# Redesigning a minibinder against a Bacteroides IS21 family transposase

Target, an IS21 family transposase from Bacteroides: MDDCLAKNASKRASGLKKQCMLKKDIHNLLLSRGFSVSYPSVCKYITGIDTQKSRKREEAFIRQYYIPGENCEFDWGEVKLRIHGKLQRFFLAVFTFSHSNGRYAYLFRHQNTLAFMESHRNFFRQVKGVPYVMVYDNMRVAVKDFVGTDKTPTEALSRMCAFYRFDFRFCNARAGWEKGHVERSVEYVRRKAFCMKMDFDSVEEAGKHLQEVCEGLNTQAGSISTLDKVESLAADLAALQPHINEMGCF

Starting minibinder: MEEERKALEKILPLAFEIFDRFLDLLIEYYYETGDEDNEEFNRAMDIAIKISDIAYDLLEALDE

The predicted pose of the binder on its target:
Amino acid sequence: MDDCLAKNASKRASGLKKQCMLKKDIHNLLLSRGFSVSYPSVCKYITGIDTQKSRKREEAFIRQYYIPGENCEFDWGEVKLRIHGKLQRFFLAVFTFSHSNGRYAYLFRHQNTLAFMESHRNFFRQVKGVPYVMVYDNMRVAVKDFVGTDKTPTEALSRMCAFYRFDFRFCNARAGWEKGHVERSVEYVRRKAFCMKMDFDSVEEAGKHLQEVCEGLNTQAGSISTLDKVESLAADLAALQPHINEMGCF
Amino acid sequence: MEEERKALEKILPLAFEIFDRFLDLLIEYYYETGDEDNEEFNRAMDIAIKISDIAYDLLEALDE
């Protein structure tokens, strides 16, 4: 049975050929993930002439600007999940490589200093390395003080930088696309993991589900842009600073 | 100089293990008490950071 989304997408792809190669890939991805959305709705969301061109150029510029393994972005998202039938609030710690858009996420009951530190430890262990620069928004766990345009790190961020030996940077105020990119990464992960599945028997099950979704997002092939992401993510991982805890495992 | 380097490189994993273990203890302390701070656990993590800094500084000096 053909669904209406697949039919509509097929009929419109021929009229928007070159521009639709990316839009078609996005639409097919949404359909394969169980979203019910029309191709025109995807196109209108992506395409306003200025908005689409600006986003494509910003994403291409980001990839050209960032060396593999150099920059990784961090932000929090909020989700509500039903655990044993009880609706509870949780937080997503989301890591995104600036070069590849490879994404990693972890689920916490709190977004405090300890969850901030634990998320970085878990991320560095999982990718078996440390990015050279971590990029943060103006979040309370990362920014201690704000004097004019200068920002000072919290003690927690300073400790992690000192121990794991990465540098930090706060999102550039004049580069609004950086803030938008970080926010869209959190929205993307939250939607992919929990839009269609929010009921779990335990927090551990929800965390395992989140890991499976992120792994699928980072390794799934299905288009030229998906293949480019797999290669770009592999370049990110290969360029990381070595994680000391992993040296003894070889 | 090679023996000294090998000895220093063995110290770094121990510093990381100390940091990780006391971070876990601080997390457990928070879940038991609601307090995000514990002076002793924070001091232990700070000591691990200092150990790693010294080890890196000495490794750098060996390269000079």

Every structure and binding outcome described here comes from computation rather than experiment.

## Round 1

The p.Leu23Val/p.Asn42Ser/p.Tyr56Arg variant is predicted to bind more loosely than the baseline, which is the starting design. In the baseline, binder Leu23 on helix 1 rests against target Met117 and Arg121, while Asn42 and Tyr56 on helix 2 meet target Arg159 and Arg165. The variant cannot be placed reliably. Shorter side chains at 23 and 42, or a positive charge facing target Arg165, could each be responsible.

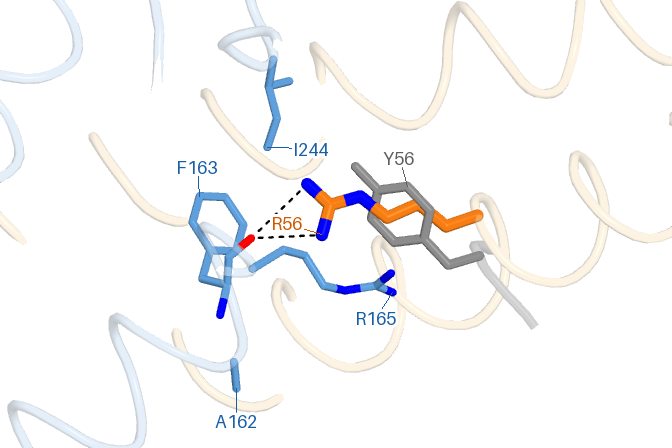
The p.Tyr56Arg substitution near target Phe163 and Arg165, with the old side chain gray, the new one orange and target residues blue. The close-ups each come from a single predicted structure, whose polar contacts are dashed; the text counts only contacts that most of the models share.

## Round 2

The p.Leu12Glu/p.Leu23Phe/p.Glu36Asn variant is dropped, with weaker predicted binding. Before the change, binder Leu12 touches target Ile244, Leu23 meets target Met117 and Arg121, and Glu36 in the loop hydrogen-bonds to target Asn112. No dependable binding arrangement emerges afterward. Glutamate is a poor chemical partner for isoleucine, but the substitutions cannot be judged separately.

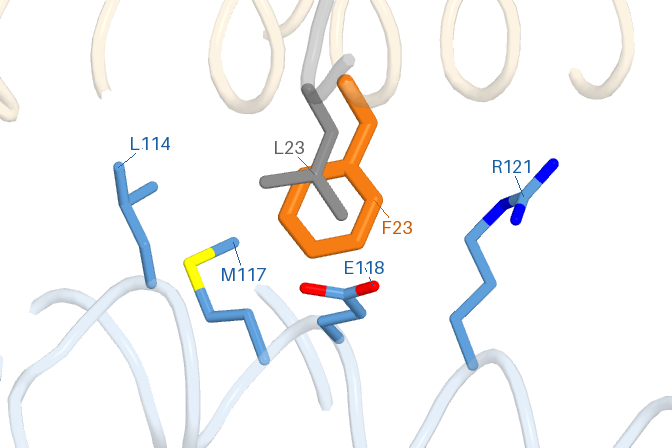
The p.Leu23Phe substitution beside target Met117, Glu118 and Arg121.

## Round 3

The p.Phe19Tyr variant is expected to bind the target more strongly and becomes the baseline. The ring at this helix 1 position keeps its contact with target Phe163 and now reaches target Tyr164. Elsewhere, binder Ile27 picks up target Leu114, while binder Pro13 leaves target Ile244. The added hydroxyl plausibly extends the side chain's reach without sacrificing aromatic packing.

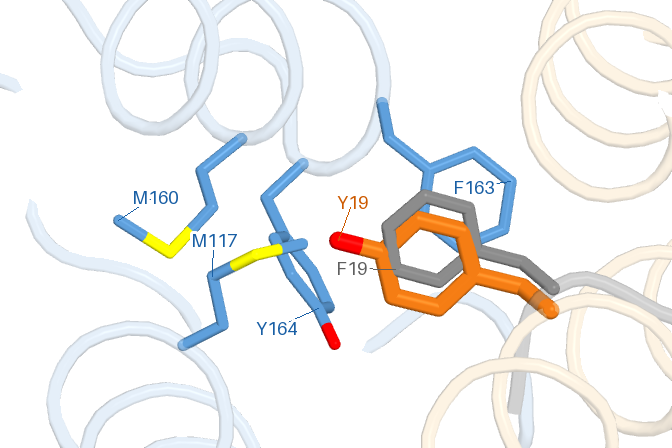
The p.Phe19Tyr substitution beside target Phe163 and Tyr164.

## Round 4

For p.Asp20Ser/p.Asn42Glu/p.Tyr56Glu, the prediction is much looser binding than the baseline. Binder Asp20 on helix 1 normally lies against target Arg121, makes a backbone hydrogen bond with it and forms a salt bridge with target Arg125. Binder Asn42 hydrogen-bonds to target Arg159, and Tyr56 leans on target Arg165. The variant's position is unresolved. Losing the Asp20 charge or the Tyr56 ring may cost more than new acids near arginines can repay.

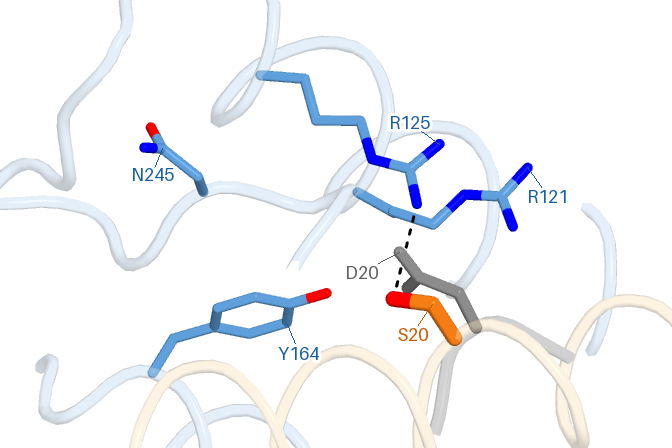
The p.Asp20Ser substitution near target Arg121 and Arg125.

## Round 5

The p.Tyr19Phe/p.Asp20Glu/p.Glu36Phe variant is discarded, as its computed binding is far weaker. It removes the hydroxyl from the binder ring touching target Phe163 and Tyr164, lengthens the acid facing target Arg121 and Arg125, and puts a hydrophobic ring in the loop beside polar target Asn112. Any of these might hurt, and the model gives no trustworthy complex to distinguish them.

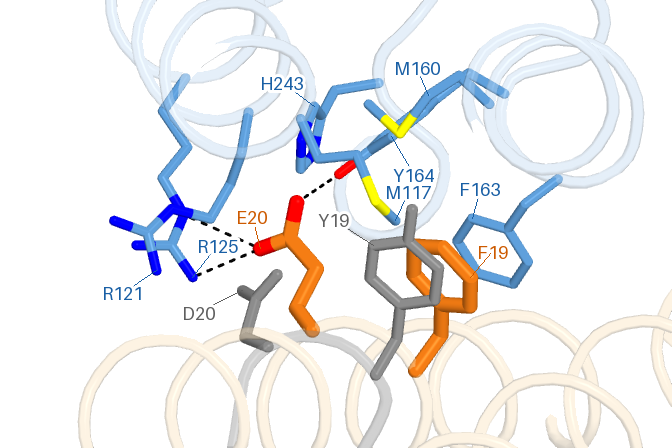
The p.Asp20Glu and p.Tyr19Phe substitutions near target Arg121, Arg125, Phe163 and Tyr164.

## Round 6

The p.Leu12Trp/p.Leu23Tyr/p.Asp46Glu variant is predicted to bind much less strongly than the baseline. Binder Leu12 lies against target Ile244 and Met247, Leu23 against target Met117 and Arg121, and Asp46 on helix 2 forms a salt bridge with target Arg159. All three replacements are larger, so crowding is possible, but the variant's placement is too uncertain to confirm it.

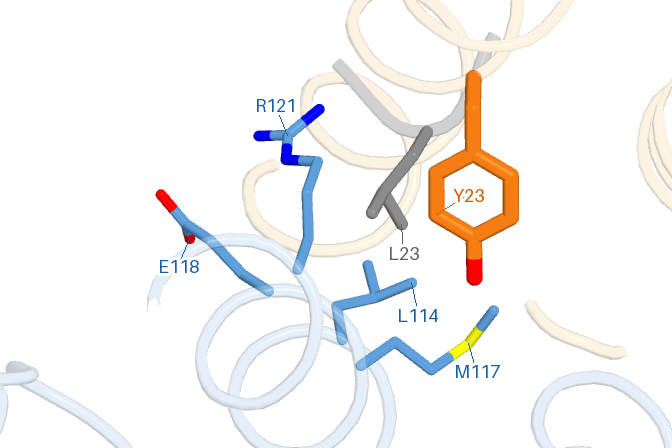
The p.Leu23Tyr substitution near target Met117 and Arg121, with the variant laid onto the earlier design's pose.

## Round 7

With p.Glu9Asp/p.Asp20Asn/p.Glu36Ser, modelled binding is looser and the baseline stands. Binder residue 9 on helix 1 loses its faint contact with target Met247 and Gly248, and loop residue 36 trades target Asn112 for Leu114. Binder Asn20 still touches target Arg121 but loses the backbone hydrogen bond and, being neutral, the salt bridge to target Arg125. That loss may outweigh the new contact of binder Pro13 with target Met247 and the new hydrogen bond from binder Tyr30 to target His110.

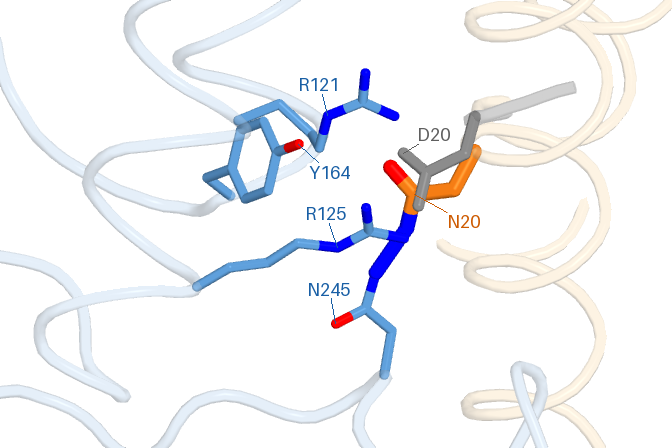
The p.Asp20Asn substitution near target Arg121 and Arg125.

## Round 8

The p.Asp20Glu variant is set aside for weaker predicted binding. Glutamate keeps the salt bridge to target Arg125 and the contact with target Arg121, but the backbone hydrogen bond disappears, and binder Ile27 loses target Leu114. Because this substitution stands alone, it suggests that charge is not enough at position 20: the shorter aspartate probably seats helix 1 better.

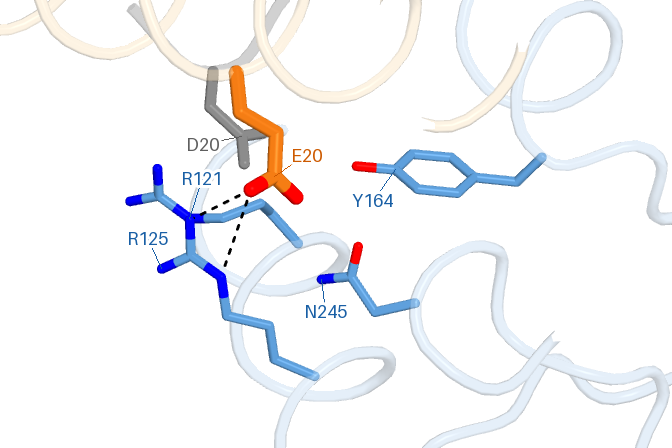
The p.Asp20Glu substitution near target Arg121 and Arg125.

## Round 9

The p.Ala55Val variant is expected to bind less strongly than the baseline. Binder Ala55 on helix 2 has no persistent target contact, and the variant has no reliable placement, so contacts do not explain the result. Valine is bulkier and less favorable in a helix, and may disturb the binder's own fold.

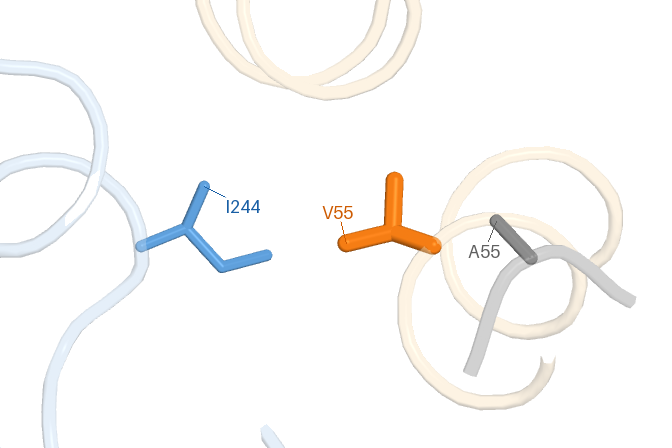
The p.Ala55Val substitution, with target Ile244 nearby.

## Round 10

For p.Leu12Phe/p.Phe16Tyr/p.Asp37Glu, the prediction is tighter binding, and this variant becomes the baseline. The binder shifts on the target. Its Phe12 keeps target Ile244 and exchanges Met247 for Gly248, while its Tyr16 keeps target Ile244 and exchanges Phe163 and Tyr164 for Asn245. Loop residue 37 makes no lasting target contact in either form.

Binder Tyr19 gains target Ile244, Leu23 gains target Phe163, and Asp20 adds a backbone hydrogen bond with target Arg125. Packing is lost between binder Asp20, Leu26 and Tyr30 and target Arg121, Leu114 and His110, respectively. Larger side chains around target Ile244 may be the advantage, though no substitution is isolated.

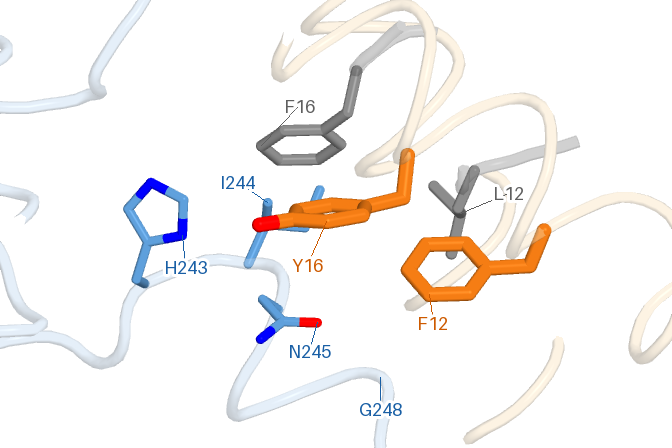
The p.Phe16Tyr and p.Leu12Phe substitutions near target Ile244, Asn245 and Gly248, with the old binder laid onto the new pose.

## Round 11

The p.Leu62Pro variant is dropped, with far weaker computed binding. Binder Leu62, near the end of helix 2, touches target Phe250, whereas proline makes no sustained contact. The binder shifts again: Tyr16 regains target Phe163 and Tyr164 and Asp20 regains target Arg121, but the gains just described for Tyr19, Asp20 and Leu23 vanish. Proline lacks the backbone NH that a helix needs, so it probably frays the helix end as well as removing a hydrophobic contact.

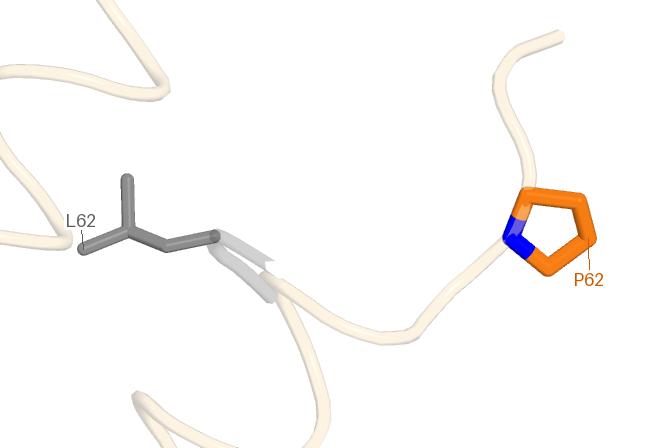
The p.Leu62Pro substitution, with the old binder laid onto the new pose and no target residue close enough to draw.

## Round 12

The p.Ser52Asp variant is predicted to bind much less strongly than the baseline. Binder Ser52 on helix 2 sits against target Phe163 and hydrogen-bonds to its backbone. With aspartate, the model finds no convincing complex. A larger, charged group is probably costly to bury against an aromatic ring.

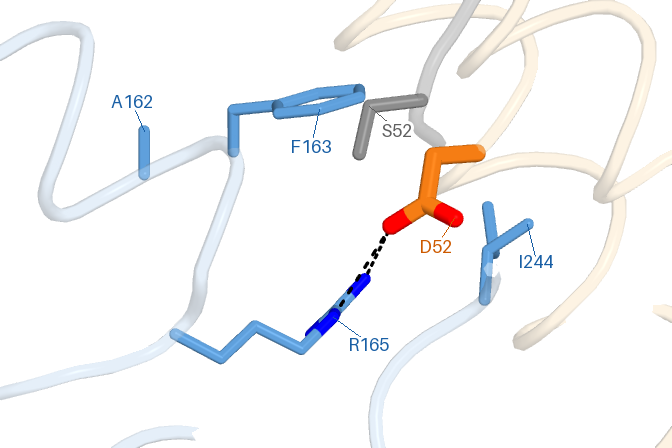
The p.Ser52Asp substitution near target Ala162 and Phe163.

## Round 13

With p.Leu59Val, modelled binding is far looser and the baseline is retained. Binder Leu59 on helix 2 reaches target Met247 and Phe250, while valine touches target Ile244 instead. Both side chains are hydrophobic, so the loss probably reflects valine's shorter reach, perhaps along with its poorer fit to a helix.

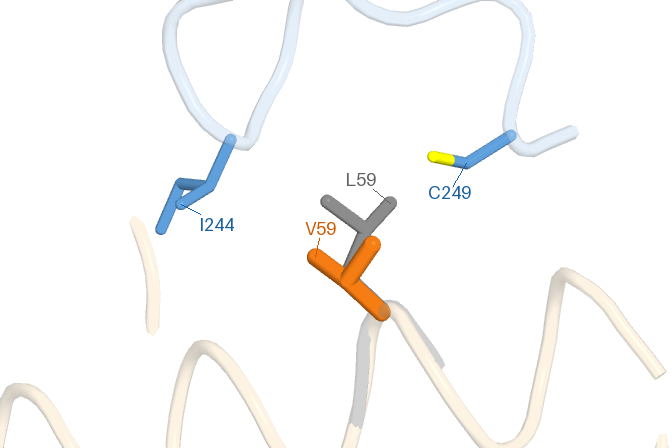
The p.Leu59Val substitution near target Ile244 and Cys249, with the old binder laid onto the new pose.

## Round 14

The p.Ser52Ala variant is kept as the new baseline, with stronger predicted binding. Alanine gives up the hydrogen bond to the backbone of target Phe163 but stays against that residue. As the binder shifts, its Tyr16, Tyr19 and Leu26 gain target Phe163, Tyr164 and Leu114, respectively. Binder Tyr19 leaves target Ile244, Leu23 leaves target Phe163, and Asp20 loses its backbone hydrogen bond with target Arg125. Together with round 12, this suggests that position 52 benefits more from being small and nonpolar than from hydrogen bonding.

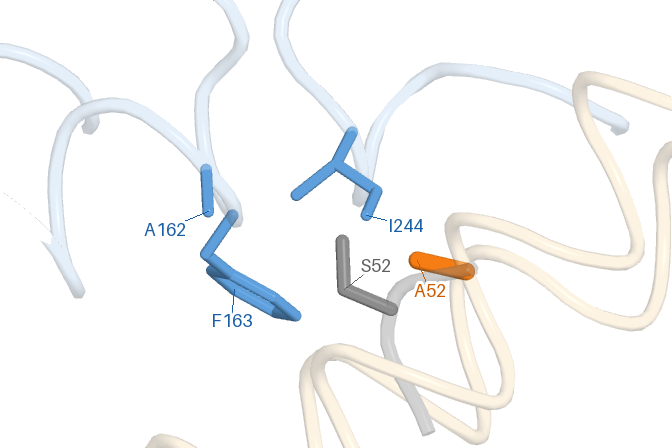
The p.Ser52Ala substitution near target Ala162 and Phe163.

## Round 15

The p.Leu23Phe/p.Glu36Asp/p.Asp53Thr variant is expected to bind more strongly than the baseline and is carried forward. Binder Phe23 keeps target Met117 and Arg121 and adds Glu118, while loop residue 36 moves from target Asn112 to Leu114. On helix 2, Thr53 gives up the salt bridge to target Arg165 and only grazes target Ala162.

Binder Tyr30, Asn42 and Tyr56 gain hydrogen bonds to target Asn112, Arg159 and the Phe163 backbone, respectively. Binder Tyr19 loses target Tyr164, and Asp20 loses its backbone hydrogen bond with target Arg121. Broader packing and the new hydrogen bonds may outweigh these losses. The p.Leu23Phe substitution also appears in round 2, with different companions and the opposite outcome, so it cannot take the credit alone.

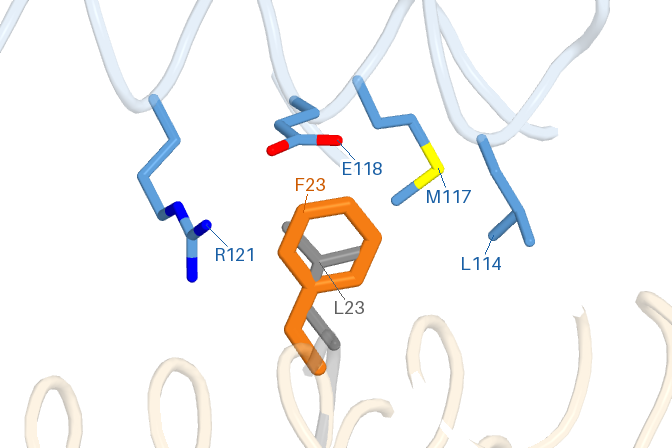
The p.Leu23Phe substitution beside target Met117, Glu118 and Arg121.

## The final design

The round 15 variant is the best overall, with a confidently modelled interface and far stronger predicted binding than the start. It carries p.Leu12Phe/p.Phe16Tyr/p.Phe19Tyr/p.Leu23Phe/p.Glu36Asp/p.Asp37Glu/p.Ser52Ala/p.Asp53Thr.

Final sequence: MEEERKALEKIFPLAYEIYDRFFDLLIEYYYETGDDENEEFNRAMDIAIKIATIAYDLLEALDE

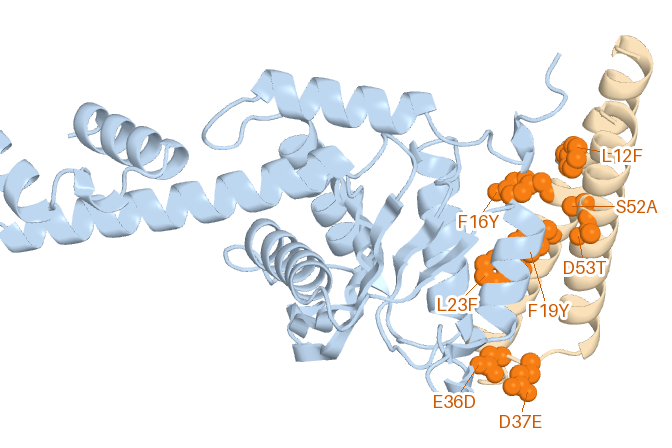
The final complex, with the target pale blue, the binder pale orange and side chains that differ from the start as orange spheres.

## What the predictions favor

The predictions favor surrounding target Phe163 with binder Tyr16, Tyr19, Ile49 and Ala52. Single substitutions support tyrosine at 19 and a small nonpolar residue at 52. Binder Phe12, Pro13 and Tyr16 cover the target patch around Ile244 and Met247, while Phe23, Leu26, Ile27 and Tyr30 cover the target helix from Leu114 to Arg121. The rings at 12, 16 and 23 are supported only in combination with other substitutions.

The target's arginines suit well-placed acids: binder Asp20 pairs with target Arg121 and Arg125, Asp24 with Arg121, and Asp46 with Arg159. Aspartate is preferred to glutamate at 20. The salt bridge from binder position 53 appears dispensable, with Tyr56 still resting against target Arg165.

The predictions argue against aspartate at binder position 52, valine at 55 or 59, and proline at 62. Leucines at 59 and 62 are best retained, even though neither appears among the final modelled contacts.